Redesigning a nanobody against a bacterial DUF1064 protein

The binder covers a surface where a helix, neighbouring strands and loops bring aromatic and aliphatic side chains together with several arginines. The target is a bacterial DUF1064 domain-containing protein, possibly just one domain of it, and the binder is a 125-residue nanobody.

Target sequence: MKKKSYRGTRCEKRTMSKCADGVARTYSVLESKYADKLEADPNVKEFRCQVLLEGLDIGKYCSDFVATKVDGELMVRECVYRKHLTKPMTAKLLDASRNFWRRRWVEDWGIVVDKKEDADGEKPTD

Starting nanobody: QVQLVESGGGSVQAGGSLRLSCAASGSVTLNDVSGWFRQAPGKEREGVAALMGFIGHTYYADSVKGRFTVSLDNAKNTVYLQMNSLKPEDTALYYCAADFAGPGPGKILGDVKYWGQGTQVTVSA

Predicted structure:
């Protein structure tokens, strides 16, 4: 399961030529925007969405994006809203993902966060 | 009990082809990281090809790129090595391997959890 404790988030499906199965599956605006970046990135040959990581101690988890770069190396990106970065469970999930991919020869691992300007709209006063 | 069983080795002339098969049994999965190593007499064992089956990503040693293809049949729990345009220097004992780590893409190294018994490939000039 990608995110724990979800509220009825719908999968957005879009045809994208660099997506390995032809259809990008995204579950947030952040993921949708990053899929657009991957599709446009000349260093990205293809990518996959929602790649299930088996055997994690924390349970089921899907990496949001796994891309093959033009040099043949893999790149993994996890999309995380800034408001979740301080949560201990978020840190555990990210650490589990990073370790999973490092064991499998993937060192180009990172997170993708919403812009600071976008995150300001989540403040209680707004 | 043996968990990885190779087959398909043999003798061929240079320029020929062979297809190696490795069937996994028990709890061994080939869908994570699986692949092939080889060892020629007097030489260290080297990685030949590997597959991250769950995403279909492949790695090859430079000496075999364009000639060898690794593939996986999940229904049969079997990984294959198609070897084309064989050369005498490909002569070696070929081992199936599963659940191994390495120092990064393009390198087939590290602690291998499951080894097969090996199958001999001999390529004559």
């Amino acid at each position: 399961m990608k995110k724990k404790s979800y509220r009825g988030t719908r999968c957005e499906k879009r045809t994208m030529s660099k997506c390995a199965d032809g259809v990008a599956r995204t579950y947030s605006v952040l993921e949708s925007k990053y899929a657009d970046k991957l599709e446009a990135d000349p260093n990205v040959k293809e990518f996959r969405c929602q790649v299930l990581l088996e055997g994690l101690d924390i349970g089921k988890y899907c990496s949001d994006f796994v891309a093959t770069k033009v040099d043949g190396e893999l790149m993994v990106r996890e999309c995380v809203y800034r408001k979740h970065l301080t949560k201990p469970m978020t840190a555990k999930l990210l650490d589990a993902s990073r370790n999973f991919w490092r064991r499998r020869w993937v060192e180009d691992w990172g997170i993708v966060v919403d812009k600071k300007e976008d995150a300001d709209g989540e403040k209680p006063t707004d | 009990q043996v968990q990885l069983v190779e087959s398909g080795g043999g003798s061929v002339q240079a320029g020929g082809s062979l297809r190696l098969s490795c069937a996994a049994s028990g709890s061994v999965t080939l869908n994570d990281v699986s692949g092939w190593f080889r060892q020629a007499p007097g030489k260290e064992r080297e990685g030949v090809a590997a597959l991250m089956g769950f995403i279909g990503h492949t790695y090859y040693a430079d000496s075999v790129k364009g000639r060898f293809t690794v593939s996986l049949d999940n229904a049969k729990n079997t990984v294959y090595l198609q070897m084309n345009s064989l050369k005498p220097e490909d002569t070696a004992l070929y081992y199936c391997a599963a659940d191994f780590a390495g120092p990064g893409p393009g390198k087939i190294l590290g602690d291998v959890k499951y080894w097969g018994q090996g199958t001999q490939v001999t390529v004559s000039a």

Numbering runs sequentially along each chain, without an antibody scheme. Nothing here is measured in a lab: both structures and outcomes are computed predictions. Each design makes replacements in the incumbent, the best binder so far, and is compared with it.

1. Q: In CDR2, binder Ile55 hydrogen-bonds through its backbone to target Arg48 and rests against Arg48, Val51, Leu74 and Trp101, while Gly56 has no steady partner. Suppose we make Ile55 to Val and Gly56 to Asp. Would predicted binding be poorer? A: No, better, and this design becomes the incumbent. Val55 keeps the hydrogen bond and the Val51 contact, and Asp56 grazes Arg48. An acid near that arginine may help, but the two effects cannot be separated.

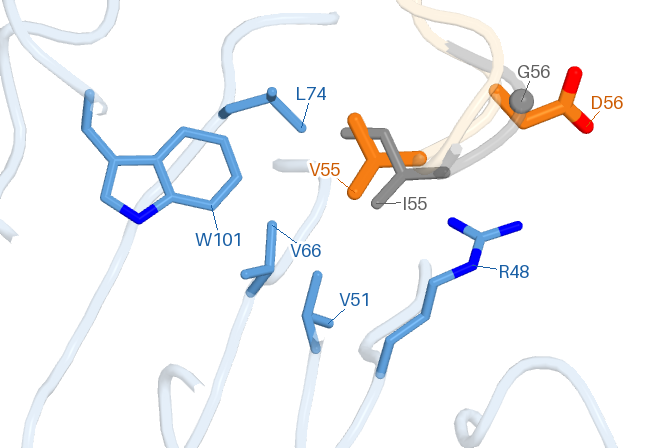
Ile55 to Val and Gly56 to Asp, with old side chains gray, new ones orange, and target residues, including Arg48 and Val51, blue. Only one of the repeated predictions is pictured each time, with dashes for its possible hydrogen bonds; the text follows the consensus of the predictions, so the two can differ.

2. Q: Binder His57 lies against target Leu74. In CDR3, Phe100 meets target Trp105, Ala101 meets Arg103, and Gly102's backbone hydrogen-bonds to Trp105. Where does a design with His57 to Met, Phe100 to Tyr, Ala101 to Gly and Gly102 to Trp land? A: Far below the incumbent in predicted binding, with no reliable placement on the target. Altering four contact residues at once may be too disruptive.

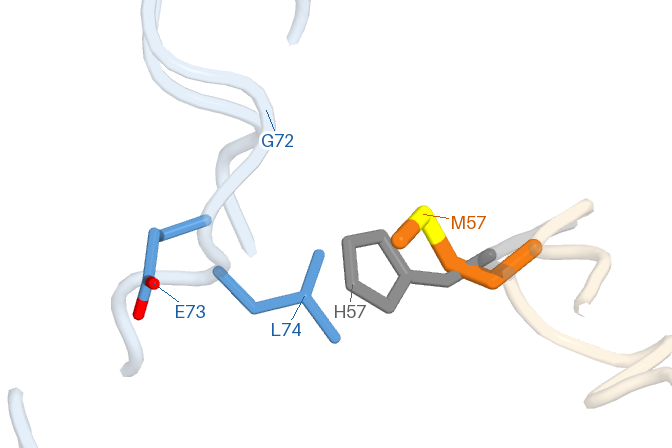
His57 to Met beside target Gly72, Glu73 and Leu74.

3. Q: Consider Phe100 to Leu, at the binder's contact with target Trp105, and Lys107 to Arg, at a position with no steady contact. Do they raise, lower or preserve predicted binding? A: They preserve it, and the incumbent stays. Leu100 still meets Trp105 and Arg107 finds no partner, suggesting that position 100 does not need an aromatic ring.

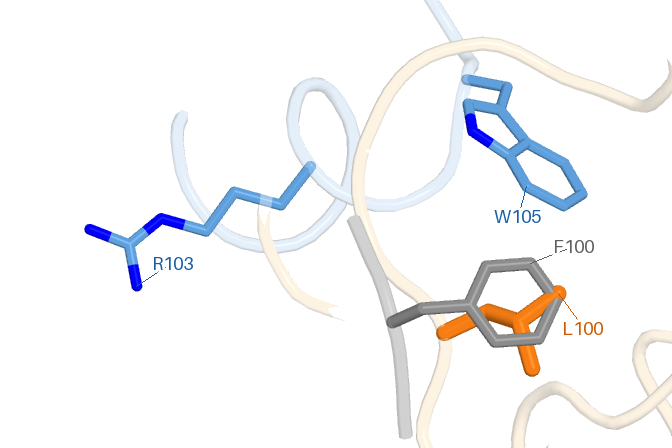
Phe100 to Leu near target Arg103 and Trp105.

4. Q: Binder Phe54 nestles against target Val51, Phe100 and Trp101, Val55 holds Arg48 and Val51, and Pro103 skims Trp105. How do Phe54 to Val, Val55 to Tyr and Pro103 to Ile compare with the incumbent? A: They are predicted to underperform it badly, and the pose becomes uncertain. Valine may underfill the hydrophobic site while tyrosine crowds the space next door.

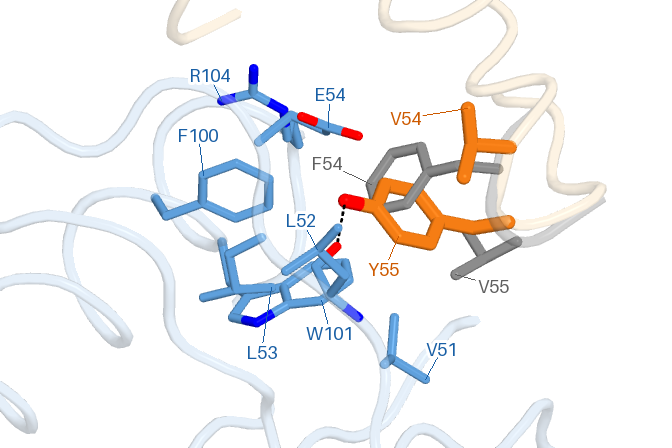
Phe54 to Val and Val55 to Tyr near target Val51, Phe100 and Trp101.

5. Q: The same CDR2 pair, beside target Val51, now undergoes Phe54 to Ala and Val55 to Ser, along with Leu109 to Phe at a position without steady contact. Should we worry about binding? A: Yes, it is predicted to worsen sharply, again without a trustworthy pose. Alanine and serine offer much less nonpolar surface to bury, a plausible cause.

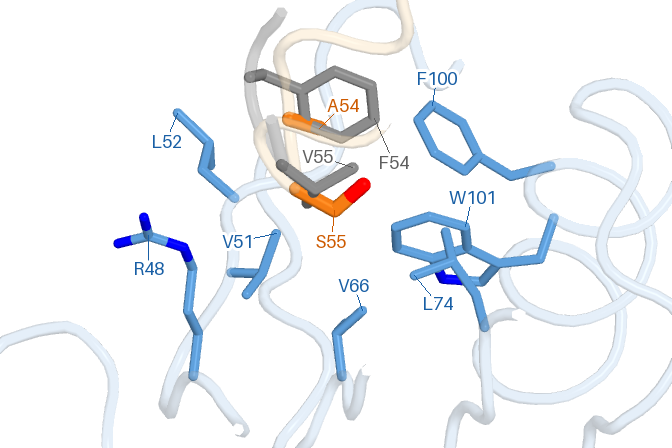
Phe54 to Ala and Val55 to Ser near target Arg48, Val51, Phe100 and Trp101.

6. Q: In CDR1, binder Asp32 forms a salt bridge with target Arg104. Val55's backbone bonds to Arg48, and Tyr59 leans on Trp105. Is predicted binding better with Asp32 to Trp, Val55 to Pro and Tyr59 to Phe? A: No, far worse, and no dependable complex emerges. Tryptophan cannot form the salt bridge, proline restricts the backbone, and phenylalanine lacks a hydroxyl. Any of these could matter.

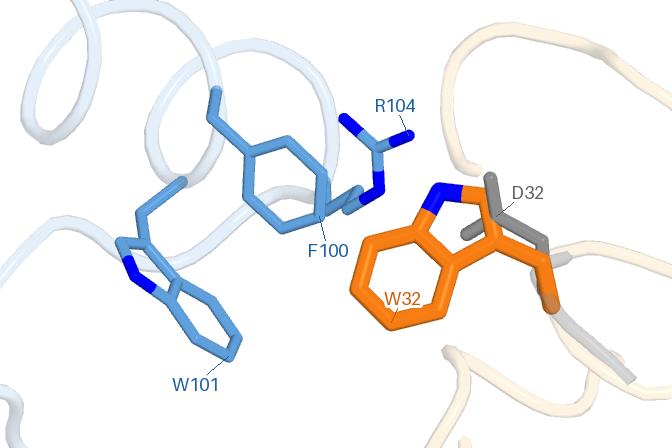
Asp32 to Trp near target Phe100, Trp101 and Arg104, with the variant laid onto the earlier pose.

7. Q: Neither Lys107 nor Leu109 of the binder steadily contacts the target. Suppose we make Lys107 to Arg and Leu109 to Val. Would predicted binding suffer? A: No, it stays about level, and the incumbent remains. Arg107 brushes target Trp105, Val109 has no partner, and binder Gly102 gains a backbone hydrogen bond with Arg103. Both replacements conserve their chemistry, which may explain the tolerance.

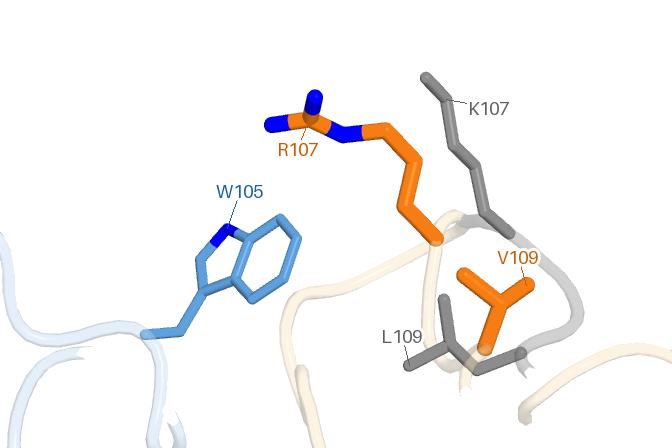
Lys107 to Arg and Leu109 to Val near target Trp105.

8. Q: Binder Asp99 makes a salt bridge with target Arg103, Gly102 hydrogen-bonds to Trp105, and Pro103 skims that ring. Where do Asp99 to Asn, Gly102 to Ala and Pro103 to Leu land? A: Below the incumbent, by prediction. The bridge and hydrogen bond vanish, and Ala102 and Leu103 only graze Trp105. Binder Tyr59 and Ala101 also lose their contacts, so the loop may sit differently without its glycine and proline.

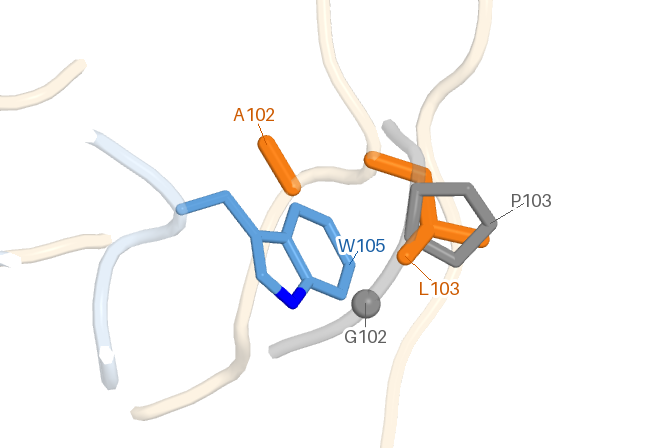
Gly102 to Ala and Pro103 to Leu beside target Trp105, with the old binder laid onto the new pose.

9. Q: Consider Gly102 to Trp, Pro103 to Met and Gly104 to Lys. The first of these binder positions hydrogen-bonds to target Trp105, and the others brush it. Does predicted binding rise, fall or hold? A: It falls. Trp102 and Lys104 reach Trp105, and Lys104 bridges to target Glu107, but the hydrogen bond goes and binder Phe100 leaves Trp105. The new contacts apparently do not repay the disturbance to the loop.

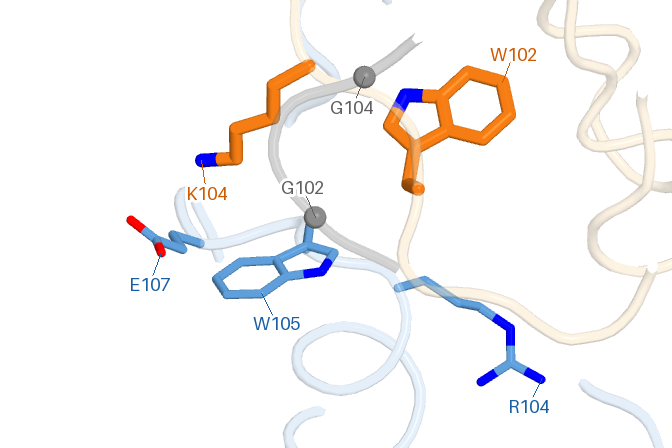
Gly102 to Trp and Gly104 to Lys near target Arg104, Trp105 and Glu107, with the old binder laid onto the new pose.

10. Q: Binder Met52 rests on target Arg104, and binder Phe100 on Trp105. How do Met52 to Leu and Phe100 to Leu compare with the incumbent? A: They are predicted to match it, so it stays. Both leucines keep those contacts. Binder Tyr59 gains a hydrogen bond to Arg104's backbone, perhaps offsetting the links that Asp99, Ala101 and Gly102 lose to target Arg103 and Trp105.

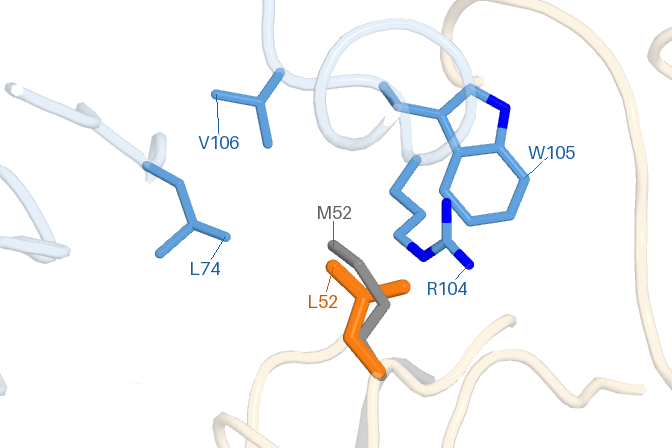
Met52 to Leu among target Leu74, Arg104, Trp105 and Val106.

11. Q: Binder Met52 meets target Arg104, Ala101 meets Arg103, and Leu109 has no steady partner. Should Met52 to Leu, Ala101 to Glu and Leu109 to Val worry us? A: No, they are predicted to enhance binding, giving a new incumbent. Leu52 touches both Arg104 and Trp105, and the Tyr59 hydrogen bond appears again. Glu101 lies against Arg103, although Asp99's bridge is lost. Leu52 and Val109 each appear in earlier neutral designs, which hints, without proof, at Glu101 and its complementary charge.

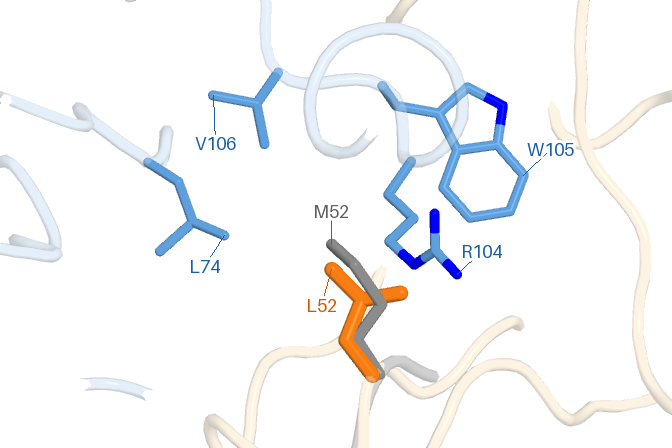
Met52 to Leu beside target Arg104 and Trp105.

12. Q: Binder Thr29, Asp99 and Pro103 now lack steady contacts, while Phe100 meets target Trp105. Is predicted binding better with Thr29 to Ser, Asp99 to Asn, Phe100 to Leu and Pro103 to Ser? A: Yes, and this design takes over as incumbent. Of the four, only Leu100 touches the target, still at Trp105. Elsewhere, binder Gly102 bonds backbone to backbone with Arg103, Lys107 bridges to Glu73, and Val109's backbone bonds to Trp105. CDR3 seems to settle into a better fit.

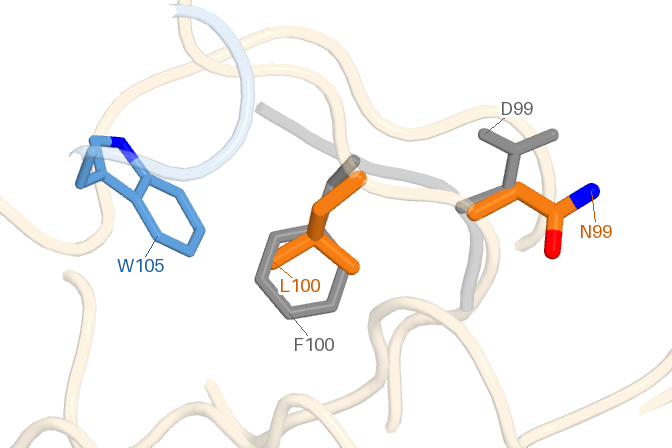
Phe100 to Leu and Asp99 to Asn near target Trp105.

13. Q: Binder Leu52 touches target Arg104, Val55 holds Arg48 and Val51, and Ile108 grazes Trp105. Suppose we make Leu52 to Met, Val55 to Ala and Ile108 to Val. Would predicted binding be poorer? A: Yes, much poorer. Met52 adds contacts with Leu74 and Trp101, and Asp56 bridges to Arg48, but Ala55 keeps only glancing contacts. Binder Ala50 and Leu100 leave Trp105, and Tyr59's hydrogen bond breaks. Since methionine serves in earlier incumbents, the undersized alanine is a likelier cause.

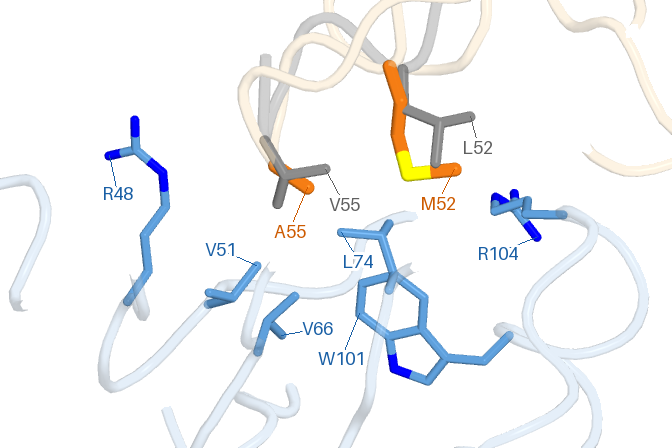
Val55 to Ala and Leu52 to Met near target Arg48, Val51, Leu74, Trp101 and Arg104.

14. Q: Binder Ala50 sits against target Trp105, Gly102 bonds to Arg103's backbone, and Gly106 skims Trp105. Where do Ala50 to Val, Gly102 to Asp and Gly106 to Leu land? A: Far below the incumbent in predicted binding. Val50 keeps its contact and Trp105 gains other partners, but Asp102 hardly reaches Arg103. Binder Glu101, Lys107 and Val109 all lose their links. The loop's shape may depend on its glycines.

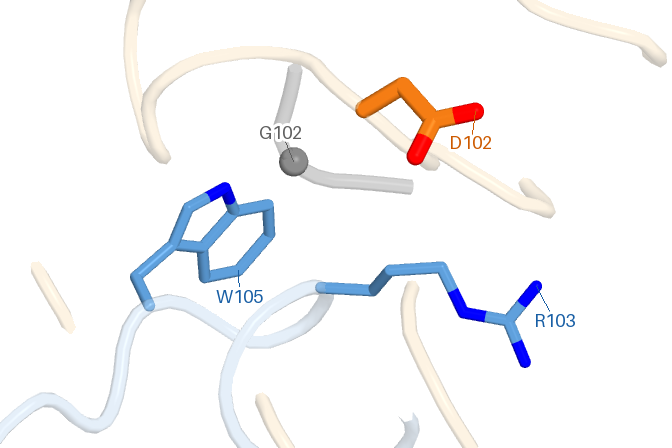
Gly102 to Asp near target Arg103 and Trp105.

15. Q: Consider Leu100 to Tyr and Val109 to Asn, where the binder meets target Trp105 by side chain and backbone respectively. Do they raise, lower or preserve predicted binding? A: They lower it. Tyr100 still touches Trp105, but Asn109 loses the hydrogen bond and binder Lys107 parts from target Glu73. More polar side chains may unsettle this stretch of CDR3.

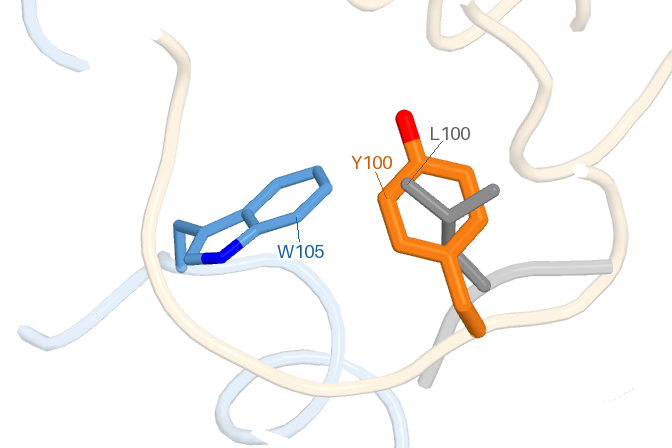
Leu100 to Tyr beside target Trp105.

16. Q: Binder Asp56 grazes target Arg48, and Glu101 lies along Arg103. How do Asp56 to Gly and Glu101 to Ala, both returns to starting residues, compare with the incumbent? A: They are predicted to underperform it. Gly56 has no steady contact, though Ala101's backbone hydrogen-bonds to Arg103. Removing two acids near arginines probably weakens electrostatic attraction, but their shares are unknown.

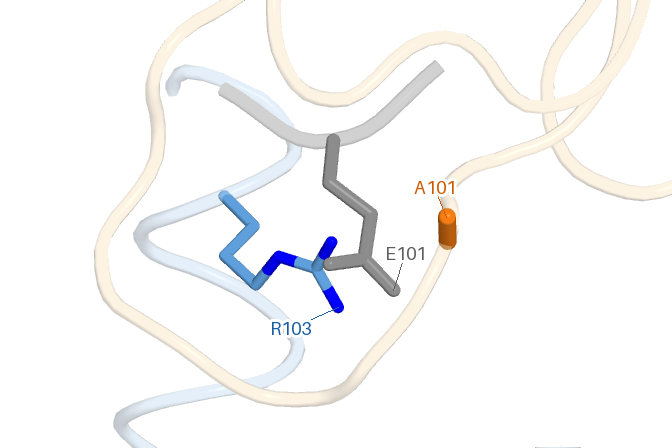
Glu101 to Ala beside target Arg103, with the old binder laid onto the new pose.

17. Q: Binder Phe54 fits among target Val51, Phe100, Trp101 and Arg104, Val55 holds Arg48 and Val51, and Leu100 meets Trp105. Should we worry about Phe54 to Tyr, Val55 to Ile and Leu100 to Arg? A: Yes, predicted binding drops steeply and the pose is unreliable. Ile55 is tolerated in the starting binder, so suspicion falls on a hydroxyl in the hydrophobic site or a positive charge near the target's arginines.

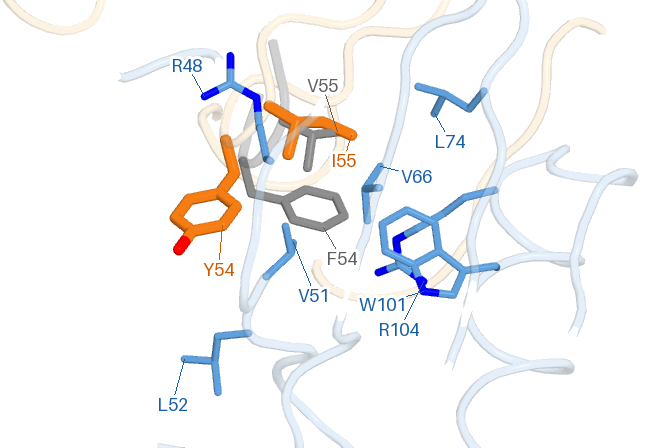
Phe54 to Tyr and Val55 to Ile near target Arg48, Val51, Trp101 and Arg104.

The best overall is design 12, which also carries the replacements from designs 1 and 11. It is predicted to bind far better than the start, with a confidently modelled interface.

Final nanobody: QVQLVESGGGSVQAGGSLRLSCAASGSVSLNDVSGWFRQAPGKEREGVAALLGFVDHTYYADSVKGRFTVSLDNAKNTVYLQMNSLKPEDTALYYCAANLEGSGPGKIVGDVKYWGQGTQVTVSA

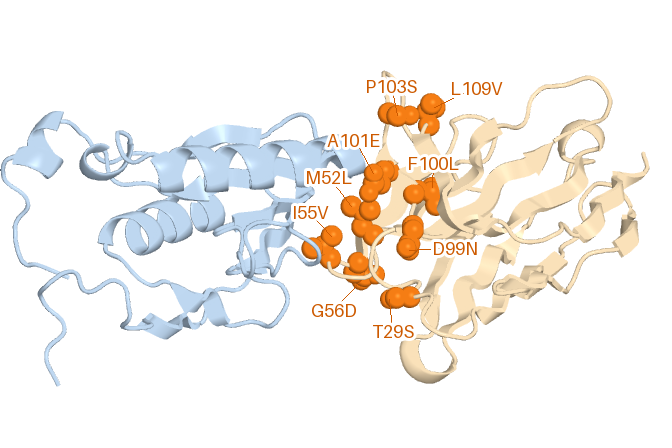
The final complex, with the target pale blue, the binder pale orange and side chains that differ from the start as orange spheres.

What does this target want? The predictions favor covering two nonpolar sites. At target Val51, Phe100 and Trp101, they favor binder Phe54, with a branched aliphatic residue at 55 whose backbone bonds to Arg48. Around target Trp105, they favor binder Val33, Ala50, Tyr59 and leucine or phenylalanine at 100, with Leu52 on neighbouring Arg104.

Around these sites they favor complementary charge: binder Asp32 at target Arg104, Asp56 near Arg48, Glu101 at Arg103 and Lys107 at Glu73. Backbone hydrogen bonds from binder Gly102 and Val109 help hold CDR3 in the final model.

They disfavor replacing binder Phe54 or Gly102, putting small, polar or aromatic residues or proline at 55, and putting tyrosine or arginine at 100. Every design combines replacements, so these preferences for individual positions remain inferences.